# Editing a minibinder against a bacterial acyl-CoA thioester hydrolase

The surface covered by this binder lay along a strand near the N-terminus of a bacterial acyl-CoA thioester hydrolase, and took in neighboring strands, a loop and a short stretch of helix. All structures and binding effects described here came from computation, not from measurement.

Target sequence: MSKTYAMKIKAAPEDIDELGHVNNAVWVKWIQDVATAHWTAVADPAHADAYLWVVTRHEIDYRGNVHEGETVVAHTWVGEAPRGARFDRMIEFLGPDGKVKVAARTTWAIIDRTSGRILRVPKDVAEPFL

Starting minibinder, 64 residues: MRPREATYAFPEEEAWLPWPGVLVNLPPQRDADGRWRPKALVEVLSSEIRDGREILRVRYLRED

Structure prediction before any mutation:
Amino acid sequence: MSKTYAMKIKAAPEDIDELGHVNNAVWVKWIQDVATAHWTAVADPAHADAYLWVVTRHEIDYRGNVHEGETVVAHTWVGEAPRGARFDRMIEFLGPDGKVKVAARTTWAIIDRTSGRILRVPKDVAEPFL
Amino acid sequence: MRPREATYAFPEEEAWLPWPGVLVNLPPQRDADGRWRPKALVEVLSSEIRDGREILRVRYLRED
């Protein structure tokens, strides 16, 4: 079973649309913030120095709304080992009622900082997340 | 060697709602016993809601 990472995010006034809830585009930002936080917290510093990640695909389900001042808890994990250069990440955001408000699957590609090339995900880079 | 453990308390309205094995990167803060703790990556050992608070028992994986 993959290790799960949790992160809190509070909805700020600038995150709120005219309907009084978190804007759909803001969820994309939060998805990436959570993934970055997990990488930063867990990854070997040498790997962080050697590699960077880019998103190639987001799949997002908007199931409920979050309002100004509410705190969500993101839970994120990787469900499967990398497939070549691709590493999928799952994210679920729980609202104050403990229900999933947004769920997502994000596909990342790894880039070697020195060469600029997309690489197959190295086993030792992926292992701490599996 | 035994890993270090601690207990943290959070207001229920700001609960983490985790389960055993979840990793959390906790900011610098006081633990449930009032001891100041630096930023730390922890693994949740247990979680419960009691008297308006979330009580987390954790194991330290890494501290700054």

At the start, binder Leu23 paired with target Thr4 and Ala6 through backbone hydrogen bonds, while a binder loop laid Trp16 against target Ala6, Met7 and Lys8. Each edit was made on the best design so far, called the reference, and compared with it.

## 1. Arginine in place of Leu17

With arginine in place of Leu17, predicted affinity was much higher, and this design became the reference. The leucine, in a binder loop, had only grazed target His75, Leu94 and Gly98. Arginine packed against Leu94 and Gly98 and hydrogen-bonded to the backbone of target Pro96. It probably suited this spot because its long stem could pack while its polar tip reached a carbonyl in the target loop.

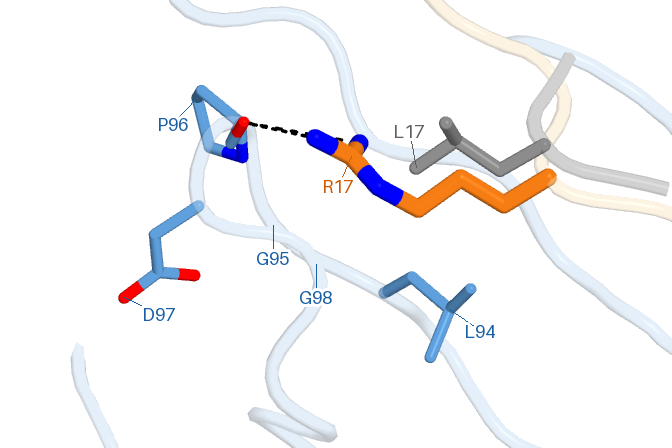
Arginine (orange) in place of binder Leu17 (gray), with target Leu94 through Gly98 in blue. Only one of the repeated predictions is pictured each time, with dashes for its possible hydrogen bonds; the text goes by what most predictions agree on, which may be fewer bonds.

## 2. Arginine in place of Glu14

Arginine in place of Glu14 was strongly disfavored by the calculation. The backbone of this loop glutamate had hydrogen-bonded to target Lys8. The variant could not be placed reliably on the target, so its contacts were unknown. Repulsion from a new positive charge near the lysine was a plausible cause.

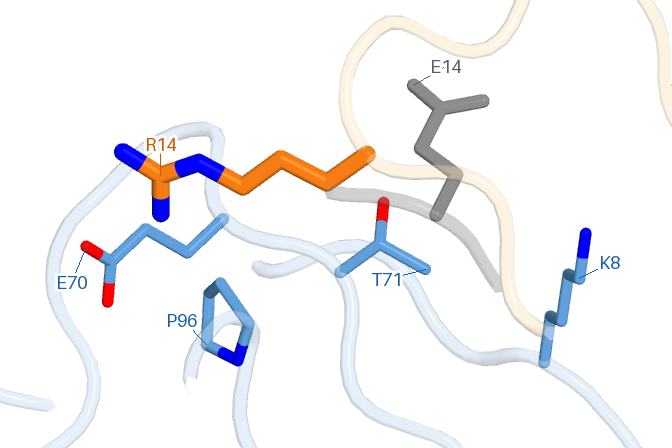
Arginine in place of binder Glu14, with target Lys8, Glu70, Thr71 and Pro96.

## 3. Proline in place of Trp19

Proline in place of Trp19 was predicted to weaken binding. The loop tryptophan had rested on target Thr4 and His75, whereas proline hardly reached His75. New packing between binder Val22 and target Ala6 did not compensate. The cost could have come from the lost aromatic surface or from proline's restriction of the backbone.

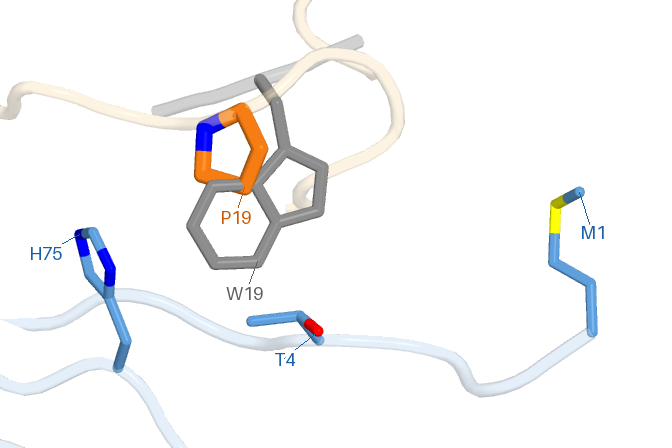
Proline in place of binder Trp19, with target Met1, Thr4 and His75.

## 4. Arginine in place of Trp19

Arginine in place of Trp19 left predicted affinity about the same, and tryptophan stayed. Arginine also gave up the packing on target Thr4 and His75, merely brushing target Met1, while binder Trp16 gained contact with target Val73. The large ring therefore seemed dispensable, which suggested that proline's problem had been its rigidity or its shortness.

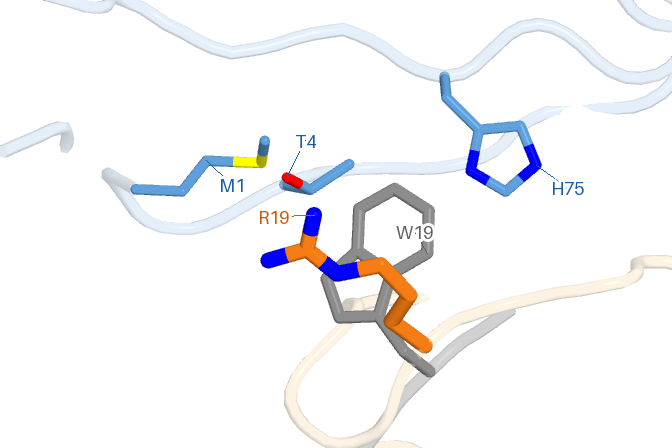
Arginine in place of binder Trp19, with target Met1, Thr4 and His75.

## 5. Isoleucine in place of Leu41

The calculation had no clear preference for isoleucine in place of Leu41, so the edit was not kept. In the reference, this strand leucine only skimmed target Tyr5 and Ala41, and isoleucine sat more firmly on Ala41. Binder Trp16 also gained packing on target Val73, and binder Asn25 a backbone hydrogen bond with target Ala6. The added contacts did not translate into a predicted gain.

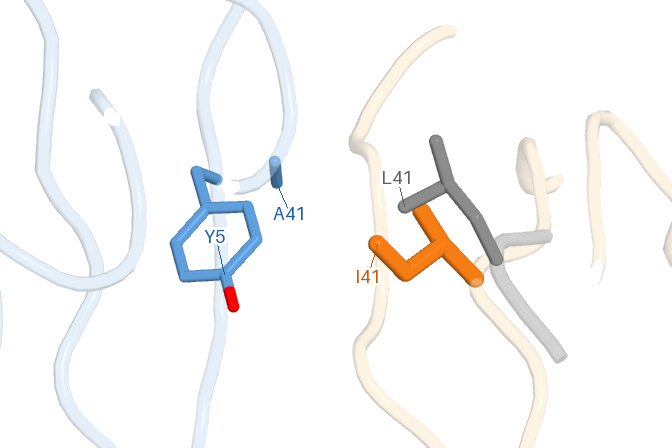
Isoleucine in place of binder Leu41, with target Tyr5 and Ala41.

## 6. Glutamine in place of Arg62

Glutamine in place of Arg62 was expected neither to help nor to hurt, and the reference stood. From a loop near the binder's C-terminus, arginine had hydrogen-bonded to the backbone of Ala41 in the target helix. The shorter glutamine made no lasting contact, so that bond apparently contributed little.

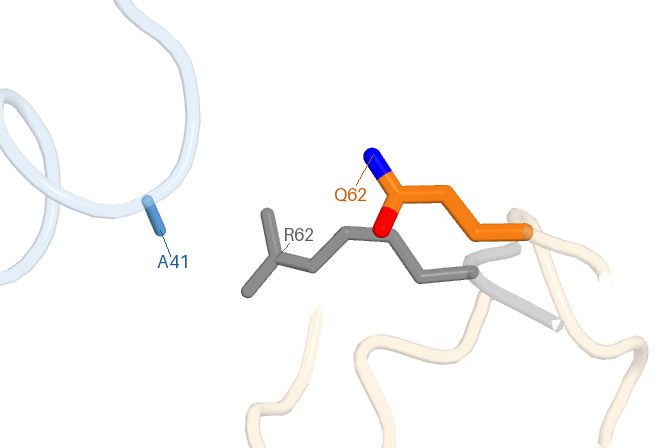
Glutamine in place of binder Arg62, with target Ala41.

## 7. Glutamine in place of Glu14

Predicted affinity was lower with glutamine in place of Glu14. The backbone hydrogen bond to target Lys8 survived, and binder Trp16 added packing on target Val73, so no lost contact explained the drop. Glutamine has nearly the shape of glutamate but lacks its charge. An attraction to Lys8 would fit both edits here, since removing the negative charge was disfavored and reversing it much more so.

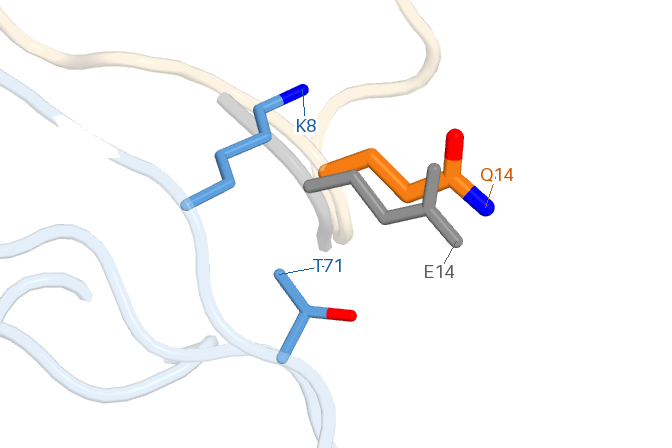
Glutamine in place of binder Glu14, with target Lys8 and Thr71.

## 8. Methionine in place of Ala15

Methionine in place of Ala15 made no real difference to predicted affinity and was not carried forward. Both residues made only glancing contact with target Lys8 and Val73. The longer hydrophobic side chain seemingly found nothing to fill from this loop position.

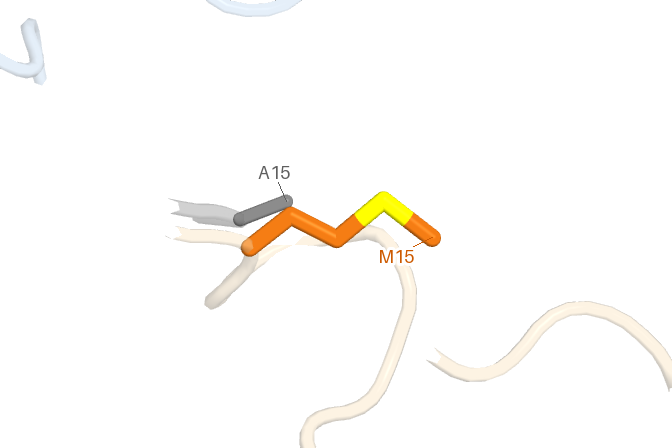
Methionine in place of binder Ala15, with no target residue near enough to draw.

## 9. Proline in place of Asn25

Proline in place of Asn25 was predicted to strengthen binding, and the variant became the reference. Asparagine, on the binder strand that paired with the target, had hydrogen-bonded to target Tyr5. Proline packed against that tyrosine instead, and binder Leu41 settled against it too. Proline rings often sit well on aromatic faces, so Tyr5 may have been better served by nonpolar packing than by a polar partner.

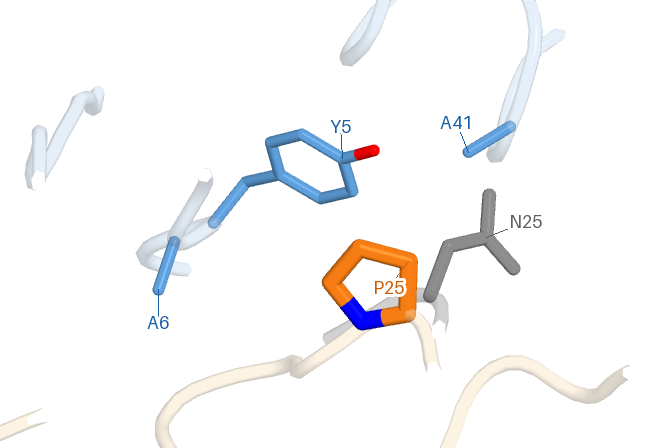
Proline in place of binder Asn25, with target Tyr5, Ala6 and Ala41.

## 10. Tryptophan in place of Phe10

Tryptophan in place of Phe10 was expected to hurt badly. The phenylalanine, on the binder's first strand, had made only marginal contact with target Lys8, and the variant yielded no trustworthy bound arrangement. So slight a contact did not explain the result. The larger ring may have disturbed the binder's own packing or the loop that followed.

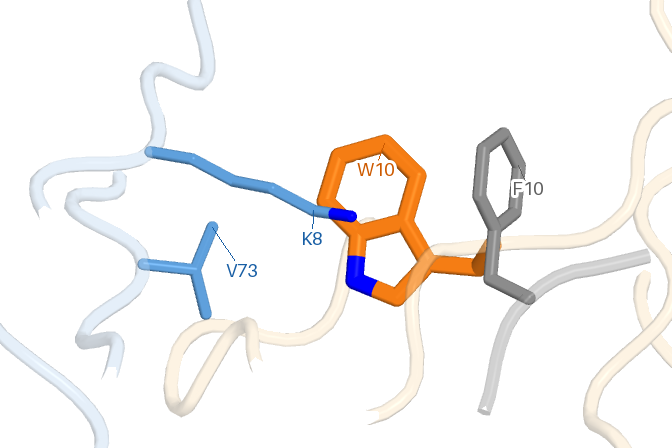
Tryptophan in place of binder Phe10, overlaid on the earlier design's pose, with target Lys8 and Val73.

## 11. Phenylalanine in place of Leu23

With phenylalanine in place of Leu23, predicted affinity was much lower. This strand residue kept its backbone hydrogen bonds with target Thr4 and Ala6 and its packing on target Tyr5, and it added contact with target Lys3. The contacts alone did not account for the loss, though a broad, rigid ring might have fitted poorly where the two strands met.

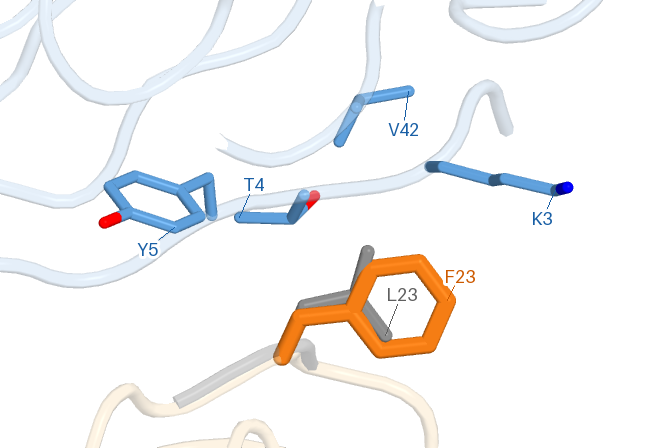
Phenylalanine in place of binder Leu23, with target Lys3, Thr4, Tyr5 and Val42.

## 12. Tyrosine in place of Trp16

The calculation favored tyrosine in place of Trp16, and the edit joined the reference. Like tryptophan, tyrosine reached from the loop to target Ala6, Met7 and Lys8, with its backbone hydrogen-bonded to target His75. Elsewhere, binder Glu14 gained packing on target Thr71, and binder Pro25 on target Met7. The smaller aromatic ring perhaps let the surrounding residues seat more closely.

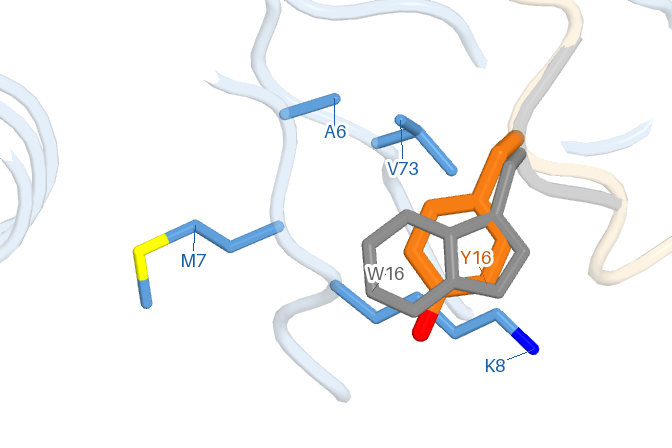
Tyrosine in place of binder Trp16, with target Ala6, Met7, Lys8 and Val73.

## 13. Alanine in place of Pro18

Alanine in place of Pro18 was expected to help and was carried into the reference. Proline had scarcely met target His75, and alanine held no consistent contact, so the effect was probably indirect. Binder Glu13 now packed on target Pro96 and binder Arg62 regained its bond to the backbone of target Ala41, while binder Glu14 lost its packing on target Thr71. Removing the proline may have let the loop adjust.

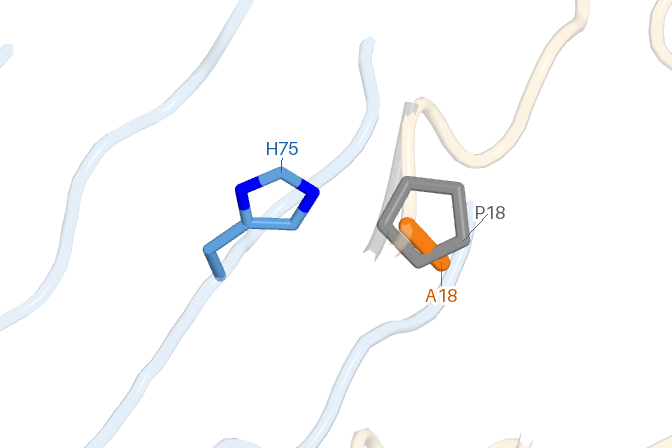
Alanine in place of binder Pro18, with target His75.

## 14. Leucine in place of Tyr16

Leucine in place of Tyr16 was predicted to weaken binding sharply. It kept the packing on target Ala6 and Lys8 and the backbone bond to target His75, and it also reached target Met7. Binder Glu13 lost contact with target Pro96, but these shifts did not clearly explain so large a drop. Set beside tryptophan and tyrosine, the result suggested that this site preferred a flat aromatic ring to a branched aliphatic group.

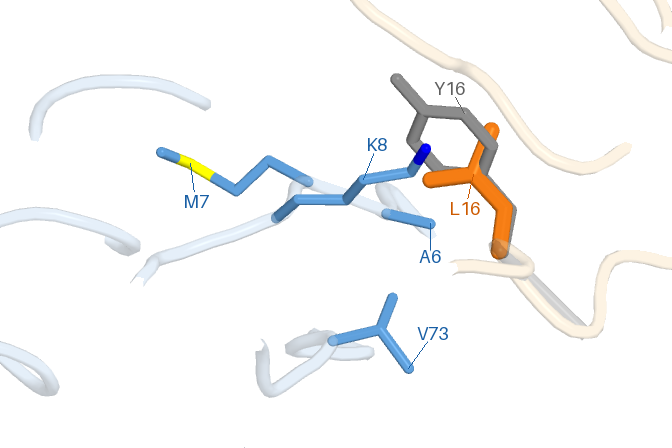
Leucine in place of binder Tyr16, with target Ala6, Met7, Lys8 and Val73.

## 15. Methionine in place of Leu23

Predicted affinity was essentially unchanged with methionine in place of Leu23, so leucine remained. Methionine preserved the strand pairing with target Thr4 and Ala6 and the packing on target Tyr5, and extended to target Val42. A flexible aliphatic chain could apparently adapt to a space that had not suited phenylalanine.

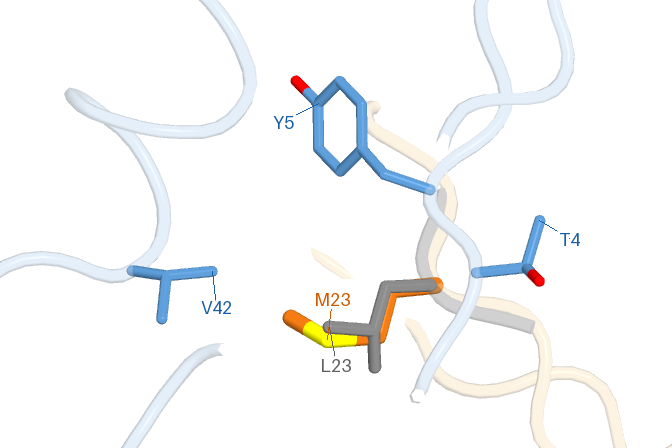
Methionine in place of binder Leu23, with target Thr4, Tyr5 and Val42.

## 16. Valine in place of Glu12

Valine in place of Glu12 was neither favored nor disfavored by the calculation and was not kept. Either loop residue lay only at the fringe of target Pro96. Binder Glu13 lost its packing on that proline without evident cost, which argued against the same loss being the main trouble in trial 14.

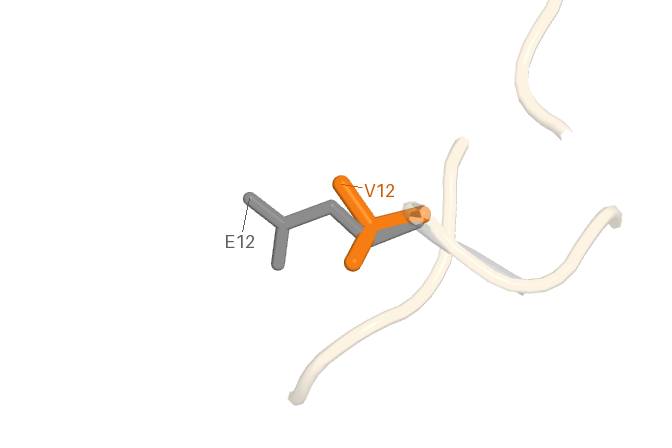
Valine in place of binder Glu12, with no target residue near enough to draw.

## The resulting design and what the target preferred

The best design was the one from trial 13, with a predicted affinity much higher than that of the start. It carried tyrosine in place of Trp16, arginine in place of Leu17, alanine in place of Pro18 and proline in place of Asn25.

Final sequence: MRPREATYAFPEEEAYRAWPGVLVPLPPQRDADGRWRPKALVEVLSSEIRDGREILRVRYLRED

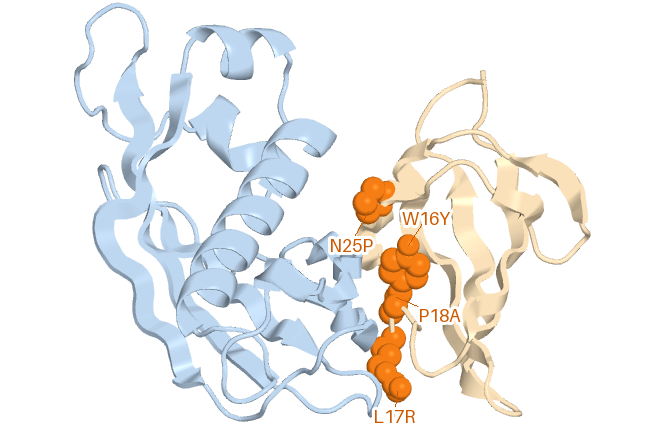
The whole final complex, with the target in pale blue, the binder in pale orange and the side chains that differ from the start as orange spheres.

A binder loop and the strand after it carried most of the modelled interface. In the loop, the predictions favored a negative charge at position 14, near target Lys8, and an aromatic ring at 16, preferably tyrosine, against target Ala6 and Lys8. They also favored arginine at 17, which packed on target Leu94 and Gly98 and bonded to the backbone of target Pro96, and alanine over proline at 18. In the strand, they favored leucine or methionine at 23, with its backbone paired to target Thr4 and Ala6, and proline at 25 against target Tyr5 and Met7.

Binder positions 12, 15, 41 and 62 each tolerated the one alternative tried, and 19 tolerated arginine, all without predicted gain. The predictions argued against neutralizing or reversing the charge at 14, and against leucine at 16, proline at 19, phenylalanine at 23 and tryptophan at 10.